User: What surface does this minibinder cover on its target, a bacterial nucleic acid-binding protein?

Target: MGTENVDRPAVADAGPLIHLHEVDALDQLGLFETLLVPKVVWQEATTAGRVPAAALRRLESVRQVDDPPAEQAVSFDLLDAGERACLRLCRHERIGLFLTDDLEAREAAQKEGIRPVGSLGIVLRANREGRLTKQTARRTLEALRDQSTLFVRPALVSRVIAKLKNG

Starting binder: MSIAEIIKAILLRQFRRILDAIAGEPDIVGAVRKVLSLVLSEAREVLGPEDWSELRQELMEEARRRYPEYDSSV

In silico complex, binder last:
């Protein structure tokens, strides 16, 4: 079966932190043995994202880390500061797993050989690994559908449009 | 409603919102193709092949209904 319940270290963007918190599923991040959160992402999630810092600290796997040194990669200019910090961290630390709910960040990760995983995928993994029953996973997915902010934001659409004009 | 059906509903709703947000784009065919590619890439993570193929067909039909230019581009 190989590695069953533990992936190598992962880096989390704010999206999954916020969206899983909104549906009372933040503790499902315990799937990951080590989950690195850049300071800029931590600040976004715990302020604008309204995720209690205490909730993140209770997760033994979660570690707040310094943002990596800036590097000017053209492909990252279309991402927000948290997404850029996450992908730089993945590159600098040779981490191949990146938690994100942003479609553009997902694409950027894939182009770098980094595997993106979203909130939907995290809930499915939690069910597959026995942390959630099928019934609870279904209810969590329905909550993500109906109660969370897991939808495309206007800023993302503007980035898609700008990319079309340049490509 | 099965887990796969819930996921397809989520992704279809996301797609519809993006289709509304790109209204008026001069290269609407290119914009629709890009959005379709992005949503289907996410769908690969969470759906098996049959459900993915069904979602793709639903997204293409939705795009053709919303933007007739896309349908004619084949």
């Amino acid at each position: 079966m190989g590695t069953e319940n533990v992936d190598r270290p992962a880096v989390a963007d704010a999206g999954p932190l916020i969206h899983l918190h909104e549906v009372d599923a933040l503790d499902q991040l315990g799937l990951f043995e080590t989950l690195l959160v850049p300071k800029v992402v931590w600040q976004e999630a715990t302020t604008a994202g309204r995720v209690p810092a205490a909730a993140l600290r209770r997760l033994e796997s979660v570690r707040q880390v310094d943002d990596p040194p800036a590097e000017q990669a053209v492909s990252f200019d279309l991402l927000d500061a948290g997404e850029r910090a996450c992908l730089r961290l993945c590159r600098h630390e040779r981490i191949g797993l990146f938690l994100t709910d942003d479609l553009e960040a997902r694409e950027a990760a894939q182009k770098e050989g980094i595997r993106p995983v979203g909130s939907l995928g995290i809930v499915l993994r939690a069910n597959r690994e026995g942390r959630l029953t099928k019934q609870t996973a279904r209810r969590t997915l329905e909550a993500l559908r109906d109660q969370s902010t897991l939808f495309v934001r206007p800023a993302l659409v503007s980035r898609v449009i700008a990319k079309l004009k340049n490509g | 409603m099965s887990i796969a059906e819930i996921i397809k509903a989520i992704l279809l709703r996301q797609f519809r919102r993006i289709l509304d947000a790109i209204a008026g784009e001069p290269d609407i065919v290119g914009a629709v193709r890009k959005v379709l590619s992005l949503v289907l890439s996410e769908a690969r993570e969470v759906l098996g092949p049959e459900d993915w193929s069904e979602l793709r067909q639903e997204l293409m039909e939705e795009a053709r209904r919303r933007y007739p230019e896309y349908d004619s581009s084949v």

Advisor: Its first two helices cover a hydrophobic patch that includes the target's Leu103, Leu120, Leu124 and Leu141, bordered by Arg106, Glu107, Arg145 and a loop around Phe151. Every residue numbered above 100 here is the target's, and the rest are the binder's. All structures and binding effects are computed, not measured.

User: What happens with I10K, K34L and E45D?

Advisor: This variant comes out far behind in the prediction, with no reliable placement on the target. In the parent, Ile10 lies against Leu120 and Leu141, while Lys34 and Glu45 form salt bridges with Glu107 and Arg106. Burying a charge or disturbing either bridge could be responsible. The starting design remains the parent.

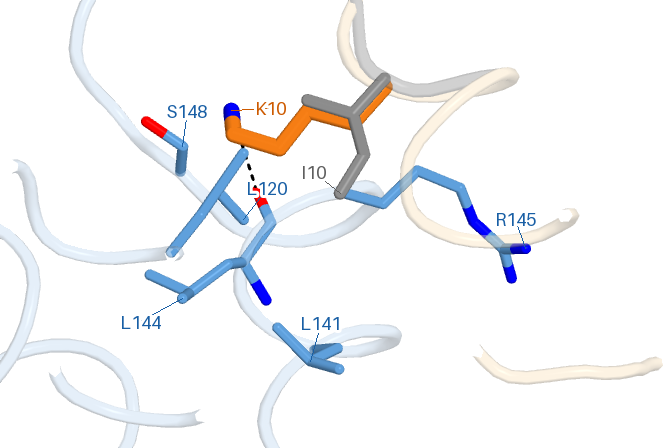
I10K beside target Leu120, Leu141 and Arg145, with the old side chain gray, the new one orange and target residues blue. The close-ups each come from a single predicted structure, whose polar contacts are dashed; a bond that most other predictions lack is treated as absent in the text.

User: What about I7L with A21G?

Advisor: The pair is predicted to be harmless, but brings no gain and is dropped. On the first helix, Leu7 keeps isoleucine's contacts with Leu124 and Leu141 and adds Leu120, while Gly21 only grazes Val157, where alanine rests.

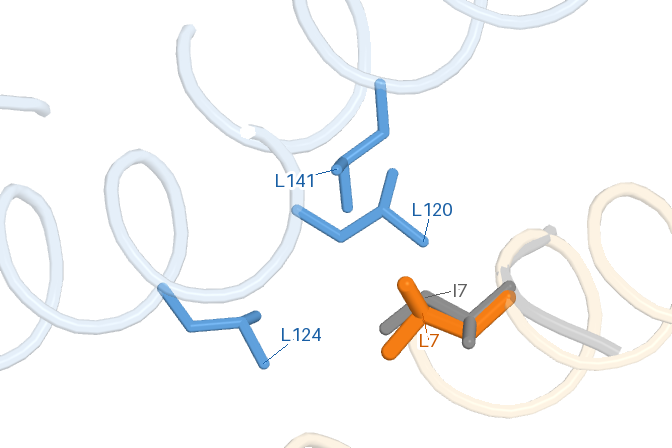
I7L with target Leu120, Leu124 and Leu141.

User: And E69G?

Advisor: Predicted affinity is essentially unchanged, so the parent stays. Position 69 is in the fourth helix, and neither residue makes lasting contact with the target.

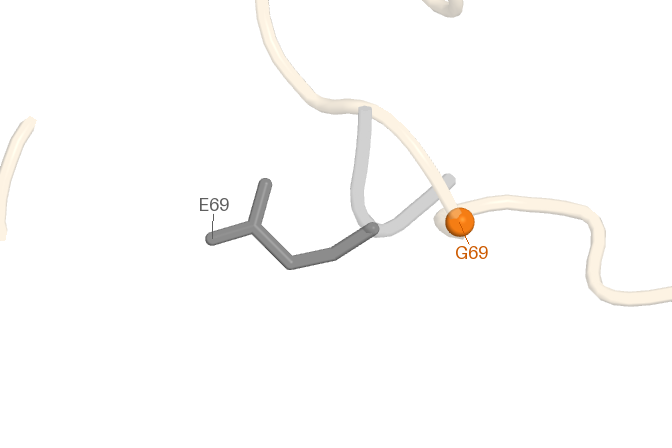
E69G, with no target residue near enough to draw.

User: How does I3M fare?

Advisor: It is predicted to be helpful, and this variant becomes the parent. At the start of the first helix, methionine retains isoleucine's contacts with Lys134, Arg138 and Leu141 and also reaches Ala137. Its longer, flexible chain probably fills this site better.

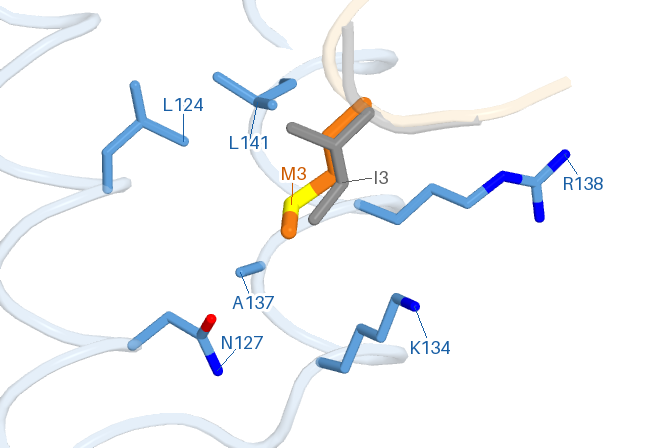
I3M among target Lys134, Ala137, Arg138 and Leu141.

User: What does L38F do?

Advisor: It is predicted to destabilize the complex greatly and is discarded. Leu38, on the second helix, sits against Leu103 and Glu107. Phenylalanine keeps both and adds Val160, so lost packing is not the explanation. The ring may shift the helix, since Glu42 now approaches the similarly charged Asp101.

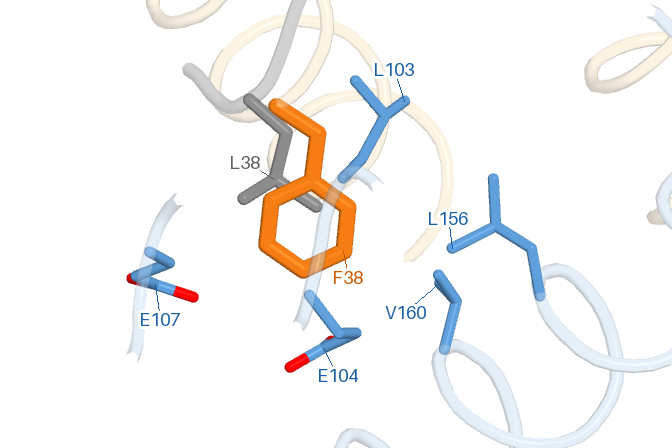
L38F near target Leu103, Glu107 and Val160.

User: And R13L, I18V and A21L together?

Advisor: Predicted affinity is lower, and the parent stands. Leu13 loses arginine's hydrogen bond to the Arg145 backbone, and Val18 gives up Val157 for a faint touch on Leu156. Leu21 meets Val157 as alanine does. Either loss along the first helix could matter.

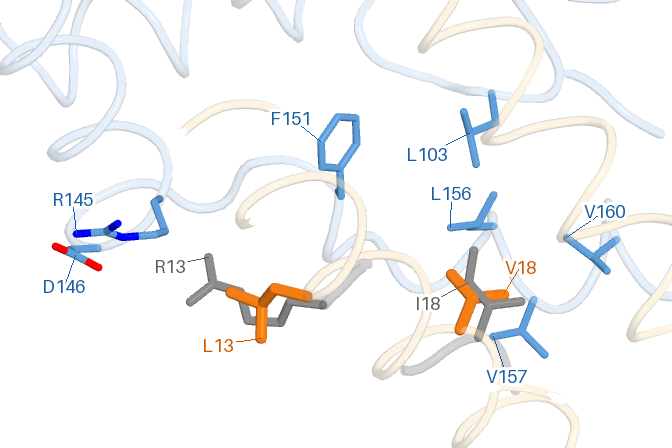
R13L and I18V with target Arg145, Leu156 and Val157.

User: What comes of L11K, V35I and L38Y?

Advisor: The combination is predicted to be harmful and is not kept. Tyr38 adds contacts with Glu104 and Val160 and a hydrogen bond to Glu107, but Ser41 loses its bond to Gln110 and Glu42 again nears Asp101. Lys11 places a charge near Leu120, and Ile35 loses a marginal contact with Val160. A ring at 38 may fit poorly, though the other mutations could contribute.

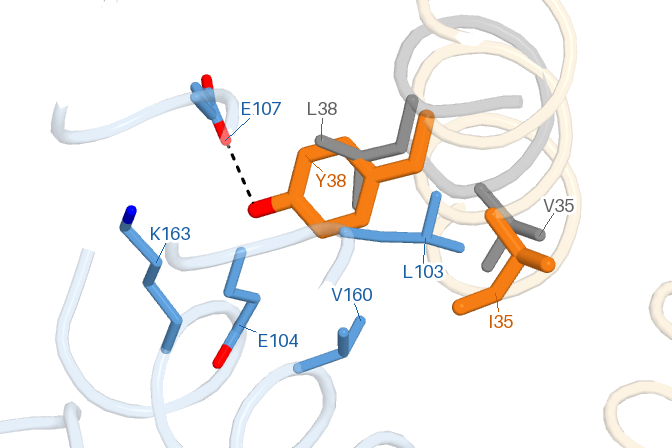
L38Y and V35I near target Leu103, Glu104, Glu107 and Val160.

User: How about R13Q, R17H and I18T?

Advisor: This variant falls behind the parent in the prediction and is set aside. Gln13 and His17 both settle against Phe151, giving up the Arg145 backbone bond and the Val152 contact respectively, while Thr18 leaves Val157. Glu45 also loses its hold on Val117 and Gly118. The shorter side chains may not reach the original partners.

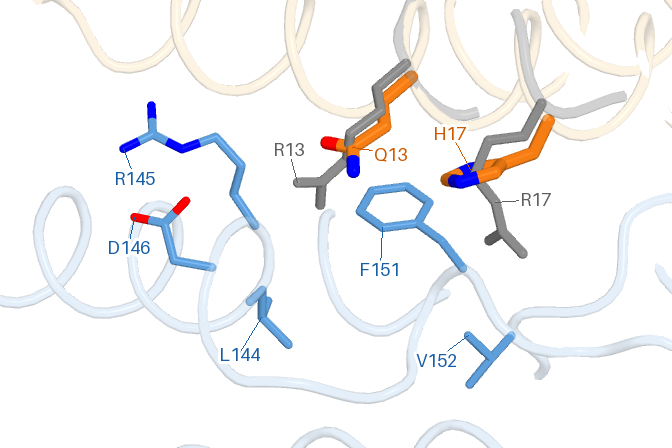
R13Q and R17H beside target Arg145, Phe151 and Val152.

User: What about V39A, E42L and E45K?

Advisor: Predicted affinity is far lower, no dependable bound arrangement emerges, and the parent is retained. There, Val39 brushes Leu103, Glu42 lies against Leu103 and Arg106, and Glu45 forms a salt bridge with Arg106. Lys45 plausibly turns that attraction into repulsion, although its effect is not isolated.

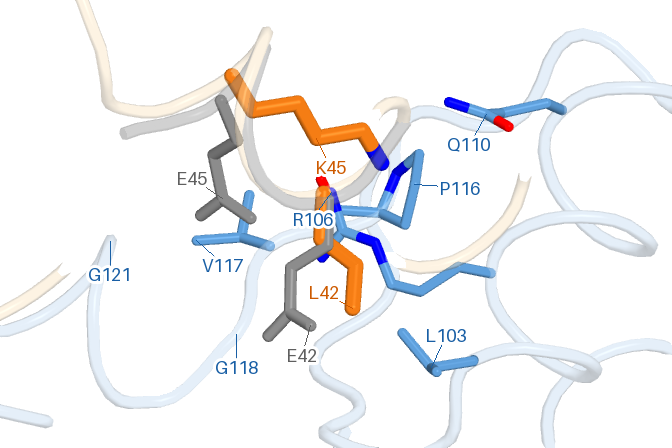
E45K and E42L, overlaid on the parent's pose, near target Leu103, Arg106 and Val117.

User: And R13K with E42Q?

Advisor: Together they come out ahead in the prediction and are carried forward. Lys13 preserves the bond to the Arg145 backbone while its packing moves from Arg145 to Phe151. Gln42 keeps glutamate's contacts with Leu103 and Arg106, and being neutral may suit the vicinity of Asp101. Either mutation could supply the gain.

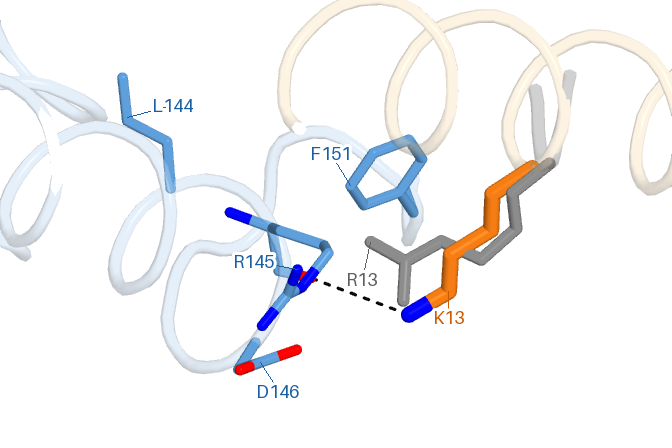
R13K beside target Arg145, Asp146 and Phe151.

User: What do A9Q, A21M and K34Y do?

Advisor: They are predicted to stabilize the complex, giving a new parent. Gln9 hydrogen-bonds to Arg145, where alanine has no steady partner. Met21 extends beyond Val157 to Val152 and Pro154. Tyr34 trades the Glu107 salt bridge for hydrogen bonds to Glu104 and Glu107, and lies against Val160 and Lys163. Each appears to cover more surface, so none can take sole credit.

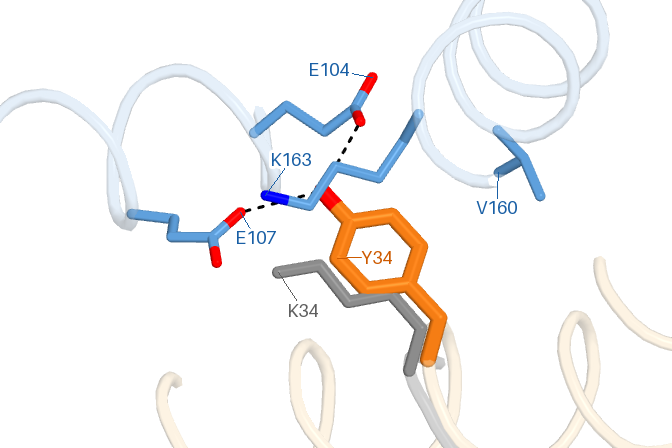
K34Y among target Glu104, Glu107, Val160 and Lys163.

User: How does I6G with V35A compare?

Advisor: The pair is predicted to be very harmful and is rejected. Gly6 loses isoleucine's packing against Arg138, Leu141 and Glu142, whereas Ala35 loses only a glancing contact with Val160. Position 6 is the likelier cause, especially as glycine also tends to weaken helices.

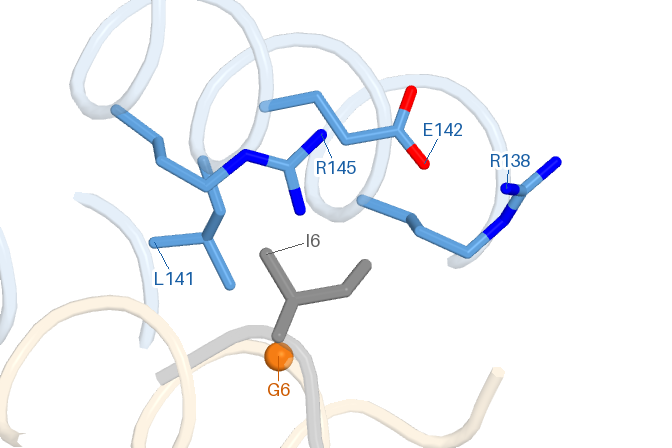
I6G facing target Arg138, Leu141 and Glu142.

User: And L38V?

Advisor: It comes out behind in the prediction, so leucine stays. Valine still touches Leu103 and Glu107, but hydrogen bonds from Met1 to Arg138 and from Gln14 to the Leu150 backbone disappear. A shorter, beta-branched side chain may change how the whole binder sits.

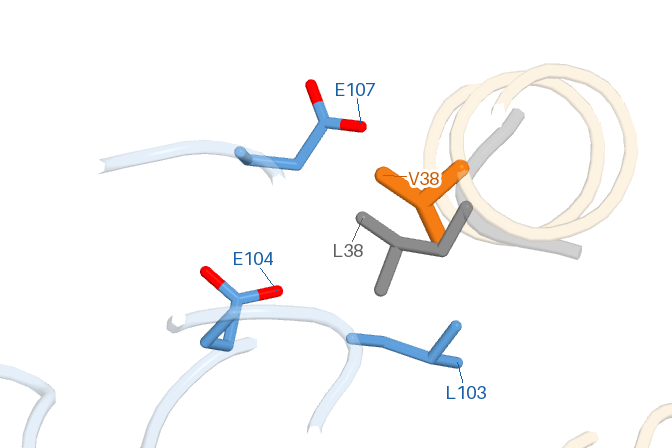
L38V with target Leu103, Glu104 and Glu107.

User: What is the effect of E25Q?

Advisor: Predicted affinity is about level, and the parent is unchanged. Both side chains reach Ile161 from the loop after the first helix, suggesting that the charge matters little.

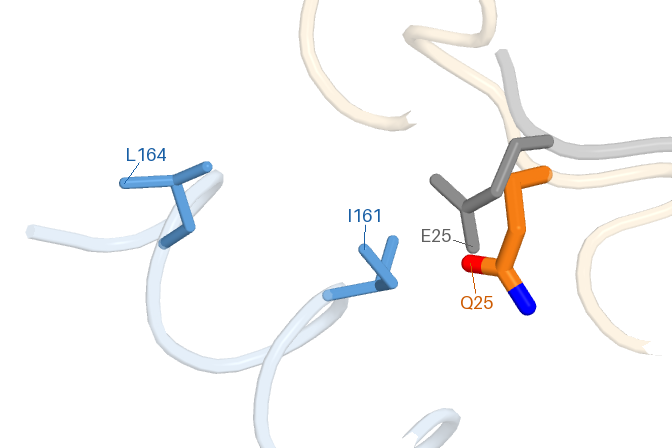
E25Q near target Ile161 and Leu164.

User: How about Q14L?

Advisor: This mutation is predicted to destabilize the complex and is not adopted. Leucine keeps the Leu103 contact and swaps Val152 for Phe151, but cannot make glutamine's hydrogen bond to the Leu150 backbone. Arg17 also loses its bond to the Ser148 backbone. This target loop seems to need a polar partner.

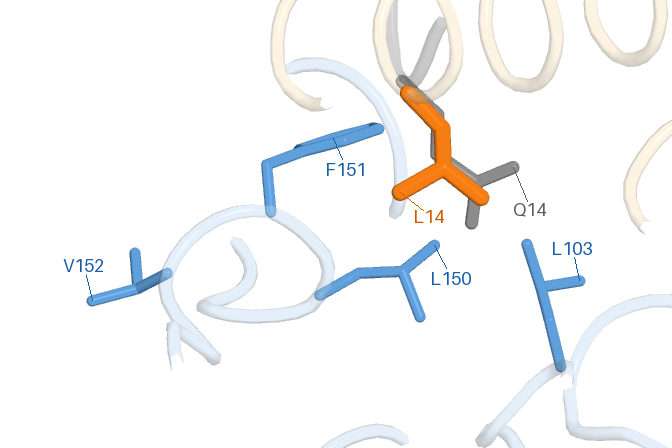
Q14L beside target Leu103, Leu150, Phe151 and Val152.

User: And K13F with S41I?

Advisor: Predicted affinity is lower, so neither is kept. Phe13 loses lysine's contact with Leu150. On the second helix, Ile41 touches Arg106, Glu107 and Gln110 but forfeits serine's hydrogen bond to Gln110. Gln14 and Arg17 lose their bonds to the target loop too. The added hydrophobic bulk apparently fails to replace these polar interactions.

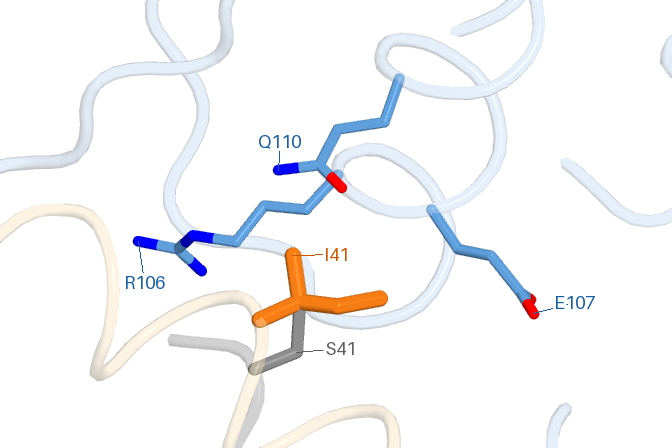
S41I among target Arg106, Glu107 and Gln110.

User: Which design is best overall?

Advisor: The variant carrying I3M, A9Q, R13K, A21M, K34Y and E42Q, which comes out far ahead of the start in the prediction and has a confidently modelled interface.

Its sequence: MSMAEIIKQILLKQFRRILDMIAGEPDIVGAVRYVLSLVLSQAREVLGPEDWSELRQELMEEARRRYPEYDSSV

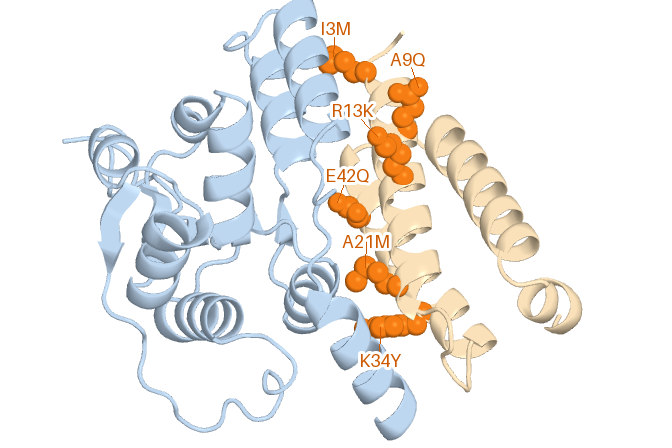
The final complex, with the target pale blue, the binder pale orange and side chains that differ from the start as orange spheres.

User: What does this target want from a binder?

Advisor: The predictions favor hydrophobic side chains over the target's Leu120, Leu124 and Leu141, supplied by Met3, Ile6, Ile7, Ile10 and Val46. Methionine at 3 is the only gain shown in isolation. Against Leu103, position 38 does best with leucine among the residues tried.

Around that core, they favor hydrogen bonds and complementary charge: Gln14 and Arg17 at the target loop's backbone, Ser41 at Gln110, and Glu45 opposite Arg106. Polar Gln9, Lys13 and Gln42, hydrophobic Met21 and aromatic Tyr34 are supported only in combinations, while positions 25 and 69 tolerate the mutations tried.

The predictions argue against a ring or valine at 38 and leucine at 14. Less certainly, because other mutations accompany them, they disfavor glycine at 6, lysine at 10 or 45, and hydrophobic replacements at 13 or 41. Extra contact appears most useful when the existing packing and hydrogen bonds largely survive.